# Fitting a minibinder to a methionine-rich helical surface

How do you cover a surface where flexible methionines and branched hydrocarbon side chains lie among glutamines and acidic residues? That is the problem posed by this site on a DUF2059 domain-containing protein from an unclassified Psychrobacter.

Target: MRSLLKTTALTATLIFGTSMLPAQAAEPTDASVLKLMQVMHMSETMDQMLGSQHDIVQPMIQAELSHAEMQDLTPAQKQQVAEIINRNVRDMLDKVRPQMVQLSHQGFIDASKKYYTQEEVDAQIEFYSSPVGQSIIEKQPEVMQDYMMTAMPEIMKAVDEQMRITLPAMKKELDAVIPPHNNAK

Starting binder, 64 residues: MRRAARRFRAYYRDSLTRAEDPALRRALLQFPFINFLTFLFVDGAFEILRDLRDRRNGRRPRRR

This is the structural model for those sequences.
């Protein structure tokens, strides 16, 4: 079957001329982009992210409650504040979930159709459906996390050091543009 | 602005570090904007709480 398809494509090239074979960069169908999203597990990953947020915010809530300005609250009041905030995070996300999921699906479809050809979407589906493709999808978070834990802190340190030079120099330049203040001379 | 960005960066890094489930780590890396939205919500909730405490204690509002 594959060799029959290749033979048919070569025959069509000779019949229709060169401008028909490679120039028809077909826009991907919605169905093909949805299949790509499926093999990448995009919807499942987004659902898990939305469902996990009420747990993920707990350390931030506790850190905020540990500030000196919050120590006039009793332990019972702090527990009530944490419960109220966490419940409202869950409620807010549950209410927006259907719209957020739909808009993300449509956004990925629209963006994929704007930038990819059908051939490129098909190639991605074939690759990501393979065992190696699935393994890569599962390993990408580990690679990025390792990068975030090792390189990013050093990059941010270098940026902070440069900001200590750049910001005062920029302030001096900006002050030169601003008219002198008109209080006592 | 710089302070808020540093606070979000710390929050996001902590979210990744505490995520024991590999699937949750993948979700955090693919959808950081959801983590950012919940950060903004919680930050806003504590602004509300601080304002309520300030009114009950008779303090002047900090922003005017």
């Amino acid at each position: 079957m594959r060799s029959l398809l290749k033979t048919t494509a070569l025959t069509a090239t000779l019949i229709f001329g060169t401008s028909m074979l490679p120039a028809q960069a077909a826009e991907p169908t919605d169905a093909s982009v949805l299949k790509l999203m499926q093999v990448m597990h995009m919807s499942e990953t987004m659902d898990q992210m939305l469902g996990s947020q009420h747990d993920i915010v707990q350390p931030m809530i506790q850190a905020e409650l540990s500030h000196a300005e919050m120590q006039d609250l009793t332990p019972a009041q702090k527990q009530q504040v944490a419960e109220i905030i966490n419940r409202n995070v869950r409620d807010m996300l549950d209410k927006v979930r259907p719209q957020m999921v739909q808009l993300s699906h449509q956004g990925f479809i629209d963006a994929s159709k704007k930038y990819y050809t059908q051939e490129e979407v098909d190639a991605q589906i074939e690759f990501y459906s393979s065992p190696v493709g699935q393994s890569i999808i599962e390993k990408q978070p580990e690679v990025m996390q390792d990068y975030m834990m090792t390189a990013m802190p050093e990059i941010m340190k270098a940026v902070d050091e440069q900001m200590r030079i750049t910001l005062p120099a920029m302030k001096k330049e900006l002050d030169a543009v601003i008219p002198p203040h008109n209080n006592a001379k | 602005m710089r302070r808020a960005a540093r606070r979000f960066r710390a929050y996001y890094r902590d979210s990744l570090t505490r995520a024991e489930d590999p699937a949750l780590r993948r979700a955090l890396l693919q959808f950081p904007f959801i983590n950012f939205l919940t950060f903004l919500f919680v930050d806003g909730a504590f602004e509300i709480l601080r304002d309520l405490r300030d009114r009950r204690n008779g303090r002047r509002p900090r922003r005017r």

All structures here, and all verdicts on whether a swap strengthens, weakens or preserves binding, are computed rather than measured. Swaps always name binder residues, and each step is made on, and compared with, the best design so far.

## Helix 2 and its neighbours

Step 1 is R9K/L29M/N35I. On binder helix 2, Leu29 rests against the target's Pro141 and Met144. Arg9 on helix 1 has no lasting partner, and Asn35 on helix 3 grazes target Met49, Gln53 and Ile56. The combination is predicted to be harmful. The variant cannot be placed reliably, so contacts offer no explanation.

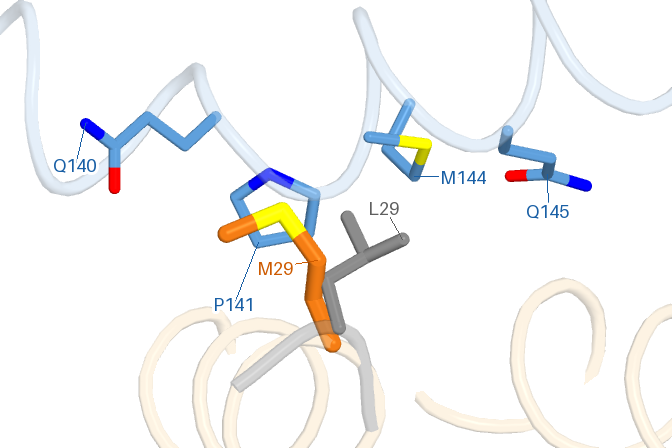
L29M near target Pro141 and Met144, with the old side chain gray, the new one orange and target residues blue. In every panel, a dashed line is a polar contact in that particular model; the text counts only contacts that most of the models share.

Step 2, R18M/R26K/L28A, changes residues that touch target Pro59, Pro141 and Met49, respectively. It is expected to hurt. Binder Met18 and Lys26 keep their proline contacts, and the lysine adds a salt bridge to target Glu142, but Ala28 hardly reaches Met49. Lost hydrophobic coverage may outweigh the new charge pair, though no swap is tested alone.

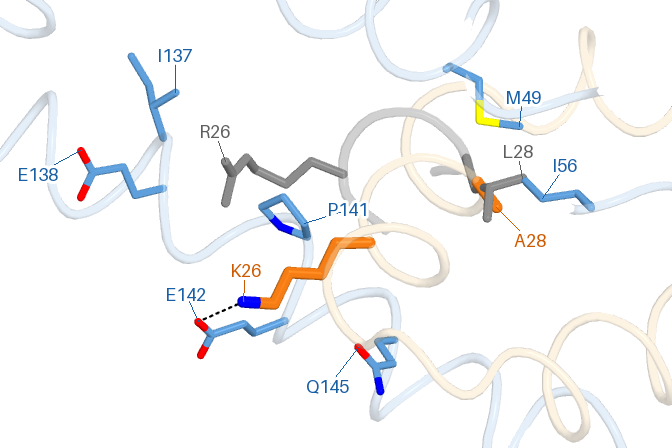
R26K and L28A with target Met49, Pro141 and Glu142.

## Along helix 3 and across the interface

Step 3 brings R13Y/F39L/R53V. Binder Arg13 has no regular partner, Phe39 lies against target Met60, and Arg53 hydrogen-bonds to the backbone of target Glu69 while pairing with Asp72. The set is predicted to be harmless but no improvement, and is not kept. Binder Tyr13 reaches target Met148, Met149 and Met156, Leu39 retains Met60, and Val53 only brushes Glu69 and Met70. Gains and losses may cancel.

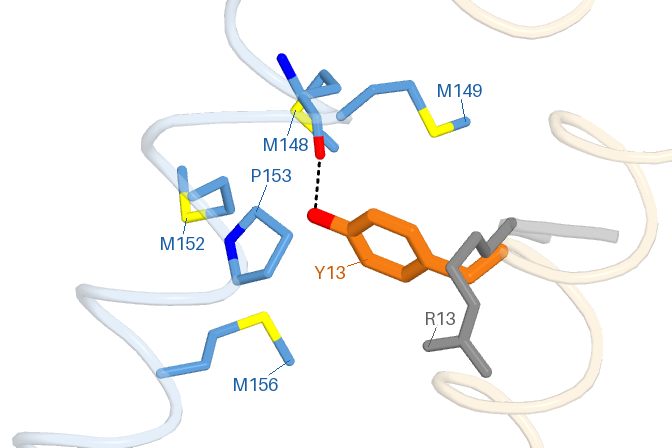
R13Y beside target Met148, Met149 and Met156.

In step 4, A27M/D43L/A45P replaces an alanine against target Thr45 and Met49, an aspartate near the like-charged target Glu64, and an alanine against target Ile85. This is expected to hurt badly, and no dependable complex emerges. Proline may disrupt helix 3, and methionine may crowd position 27. Any benefit from removing the charge repulsion is hidden.

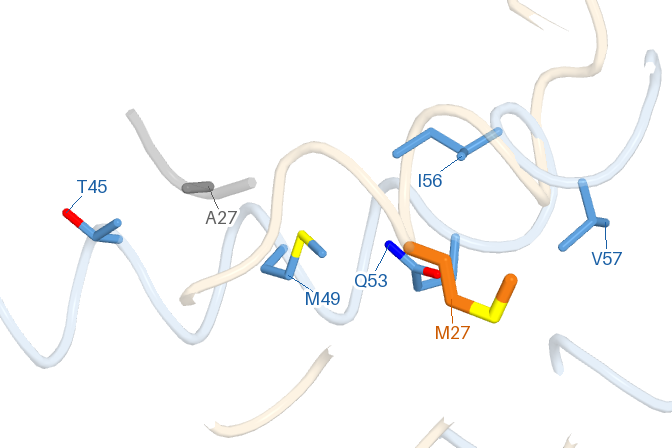
A27M laid onto the earlier design's pose, near target Thr45 and Met49.

Step 5 is R7V/I34T/V42E. Binder Arg7 forms a salt bridge with target Glu64. Ile34 nestles among target Met46, Met49, Leu50, Gln53 and Met100, while Val42 meets target Val57, Met60 and Ile85. The swaps are predicted to be very harmful. The new contacts are uncertain, but putting a hydroxyl and a carboxylate into greasy surroundings probably costs hydration with little in return.

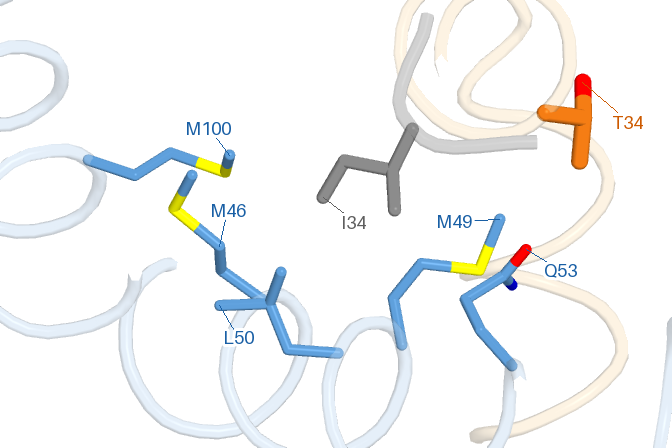
I34T superimposed on the earlier design's pose, among target Met46, Met49, Leu50, Gln53 and Met100.

Step 6, F41H/F46Y, alters two rings on helix 3. Phe41 covers target Asn88, Val89 and Met92, and Phe46 sits among target Ile61, Glu64, Leu65, Met70, Val81 and Ile85. Together they are expected to hurt severely, leaving no trustworthy binding geometry. Both swaps add polarity to largely nonpolar patches, and either could be responsible.

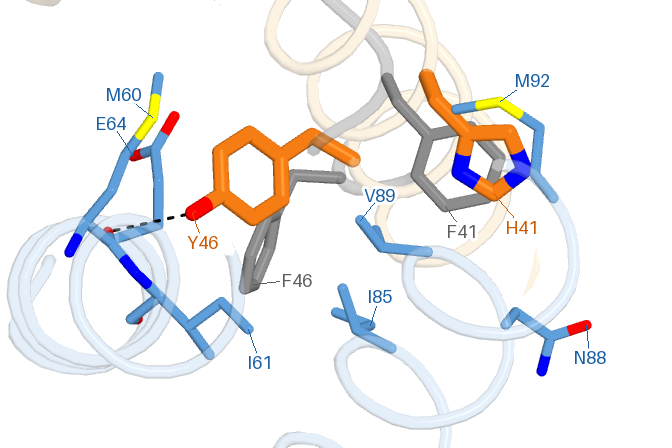
F46Y and F41H with target Ile61, Glu64, Ile85, Val89 and Met92.

## The patches around target Met49 and Met70

Step 7 applies R25K/L28I to what is still the starting design. Binder Arg25 pairs with target Glu142 and touches Gln145, while Leu28 leans on target Met49. The pair is predicted to be helpful and is carried forward. Lys25 gives up the salt bridge and lies along target Pro141 and Gln145, and Ile28 reaches target Ile56 as well as Met49. Better packing is a plausible cause, but the credit cannot be divided.

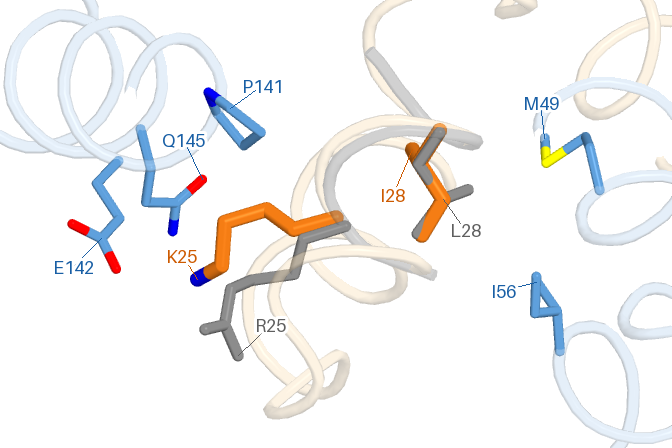
R25K and L28I with target Met49, Ile56, Pro141, Glu142 and Gln145.

Step 8 is the single swap R53L, removing the arginine that engages the target's Glu69 backbone and Asp72. It is expected to help, and joins the best design so far. Binder Leu53 now settles against target Met70. Exposed polar pairs compete with water, so covering a methionine may be worth more. The shorter valine of step 3 scarcely reached it.

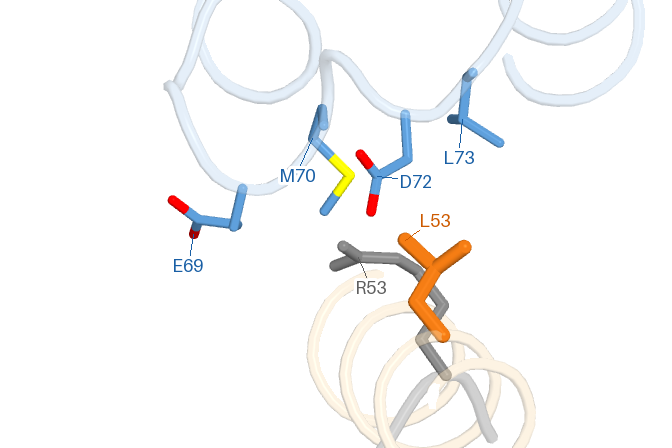
R53L beside target Glu69, Met70, Asp72 and Leu73.

Step 9 combines R13I/A23R/A27G. Binder Arg13 is unengaged, Ala23 skims target Gln48, and Ala27 contacts target Met49. The result is predicted to be helpful, so all three swaps stay. Ile13 meets target Met149 and Arg23 lies against Gln48, while Gly27 makes little contact and binder Leu24 picks up Met49. The added packing, or a small resettling of helix 2, could explain the gain.

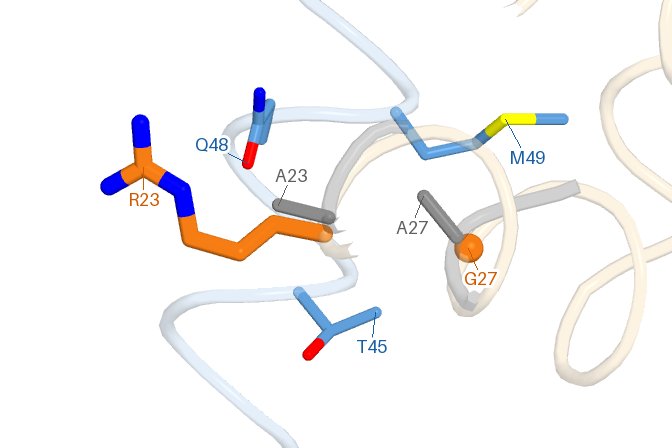
A23R and A27G near target Thr45, Gln48 and Met49.

## The far end of helix 3 and the helix 1 face

Step 10, D54N, neutralizes a binder residue with no persistent target contact. It is predicted to be harmless, with about the same binding, and is not adopted. Asn54 has no steady partner either, which probably explains the indifference.

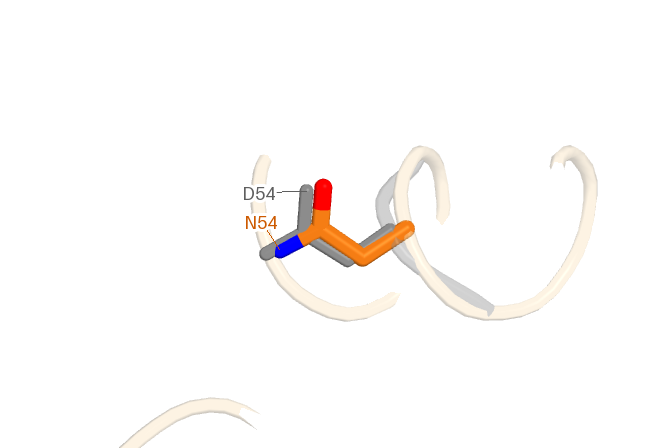
D54N, with no target residue close enough to draw.

Step 11 is Y11F/T17R/F46L. Binder Tyr11 covers target Ile56, Val57 and Met60, Thr17 grazes target Gln145 and Met149, and Phe46 occupies the pocket described in step 6. These swaps are expected to hurt. Phe11 keeps the tyrosine's partners and Arg17 stays marginal, but Leu46 retains only target Glu64. An underfilled hydrophobic pocket is the likeliest cause.

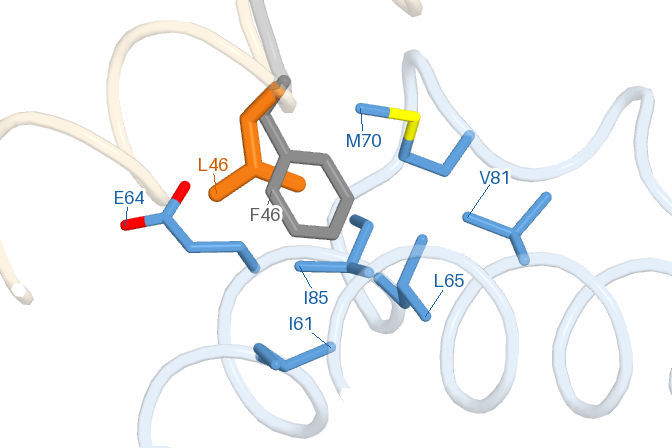
F46L among target Ile61, Glu64, Leu65, Met70, Val81 and Ile85.

In step 12, I13N/L29P replaces the isoleucine on target Met149 and the leucine on target Pro141 and Met144. The change is predicted to be harmful. Binder Asn13 merely brushes target Met148, and Pro29 keeps only Met144. Both shed nonpolar contact, and proline may also distort helix 2.

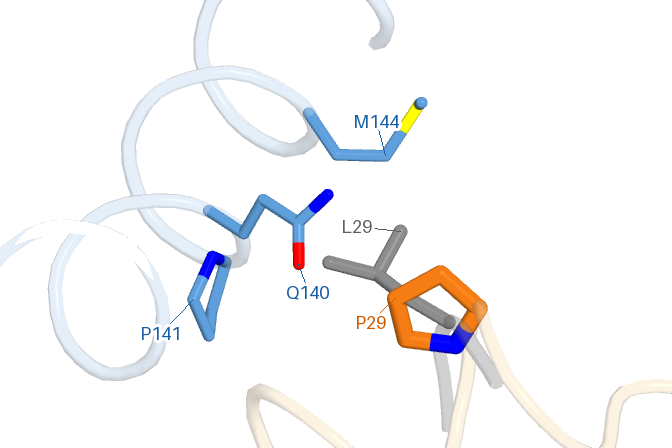
L29P near target Gln140, Pro141 and Met144.

Step 13, Y11F/I13Q/R50Y, revisits binder Tyr11, on target Ile56, Val57 and Met60, and Ile13, on target Met149. Binder Arg50 bridges target Glu64 and Glu69 and touches Met70. The trio is expected to hurt. Phe11 again preserves its contacts, but Gln13 finds no steady partner. Tyr50 stays against Glu69 and Met70, trading the salt bridges for a hydrogen bond to Glu64. Lost charge pairing, lost packing at position 13, or both could be the cause.

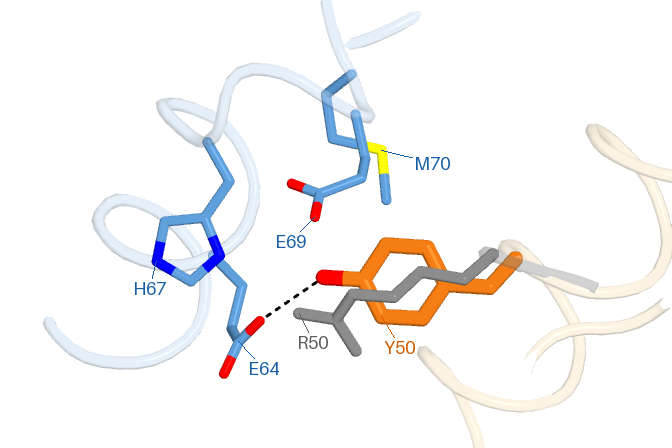
R50Y with target Glu64, His67, Glu69 and Met70.

## The loop between helices 2 and 3

Step 14 is K25A/F31K/F41V. Binder Lys25 touches target Pro141 and hydrogen-bonds to Gln145, the loop's Phe31 covers target Thr45 and Met46, and Phe41 lies on target Asn88, Val89 and Met92. This set is predicted to be strongly harmful. The binder shifts position: Ala25 disengages, Lys31 lies against target Met49, and Val41 keeps Val89 and Met92. Removing both rings probably loosens the fit, though the shift makes blame hard to assign.

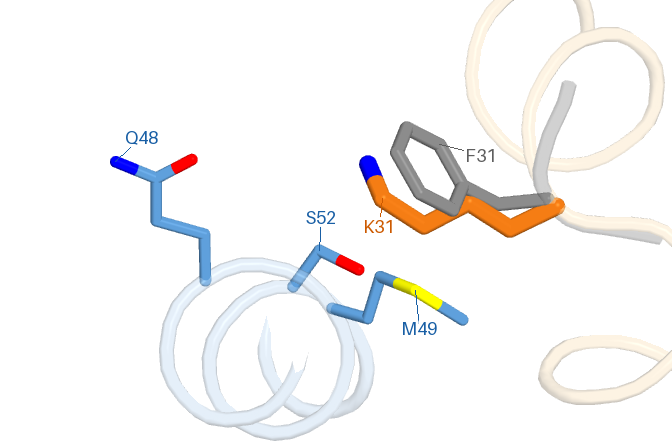
F31K near target Gln48, Met49 and Ser52, with the old binder laid onto the new pose.

Step 15, F31Q/A45N, exchanges the ring on target Thr45 and Met46 and the alanine on target Ile85 for amides. It is expected to hurt a great deal. Binder Gln31 makes only glancing contact with target Met46 and Met49, whereas Asn45 keeps Ile85 and gains a hydrogen bond to target Asn88. Loss of Phe31 is a suspect shared with step 14, although asparagine is also a poor helix former.

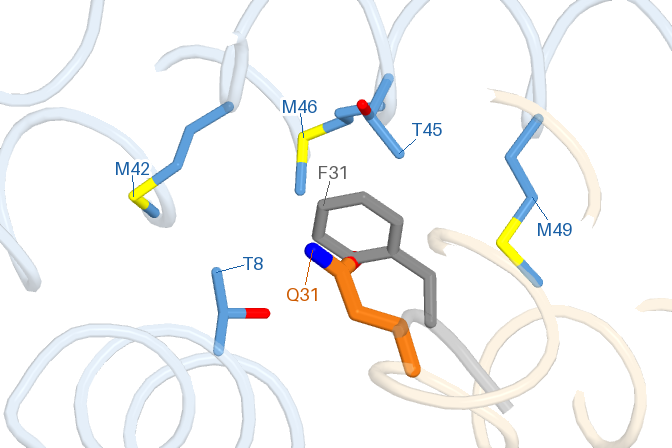
F31Q near target Met42, Thr45, Met46 and Met49.

## The interface as a whole

The best design overall comes from step 9 and carries R13I/A23R/R25K/A27G/L28I/R53L. It is predicted to bind far better than the start, with a confidently modelled interface.

Its sequence: MRRAARRFRAYYIDSLTRAEDPRLKRGILQFPFINFLTFLFVDGAFEILRDLLDRRNGRRPRRR

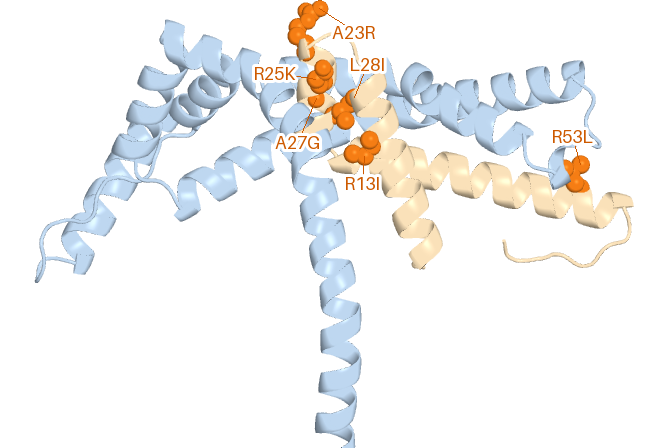
The whole final complex, with the target pale blue, the binder pale orange and side chains that differ from the start as orange spheres.

The predictions favor a nonpolar binder face built on Phe31, Ile34, Phe41, Val42 and Phe46, with a full-sized ring at 46. They favor extending that face onto the target's methionines, with Leu53 on Met70, Ile28 on Met49 and Ile13 on Met149. Of these, only Leu53 is shown to help on its own.

Around the edges, the preferred binder has a tiny residue at 27, Leu29 against target Pro141 and Met144, Arg23 and Lys25 along target glutamines, and Arg50 paired with target Glu64 and Glu69. Combinations that put polar groups into the hydrophobic face, shrink its large side chains or introduce proline into the helices generally fare worse in the models, and an extra salt bridge or hydrogen bond does not reliably make up the difference.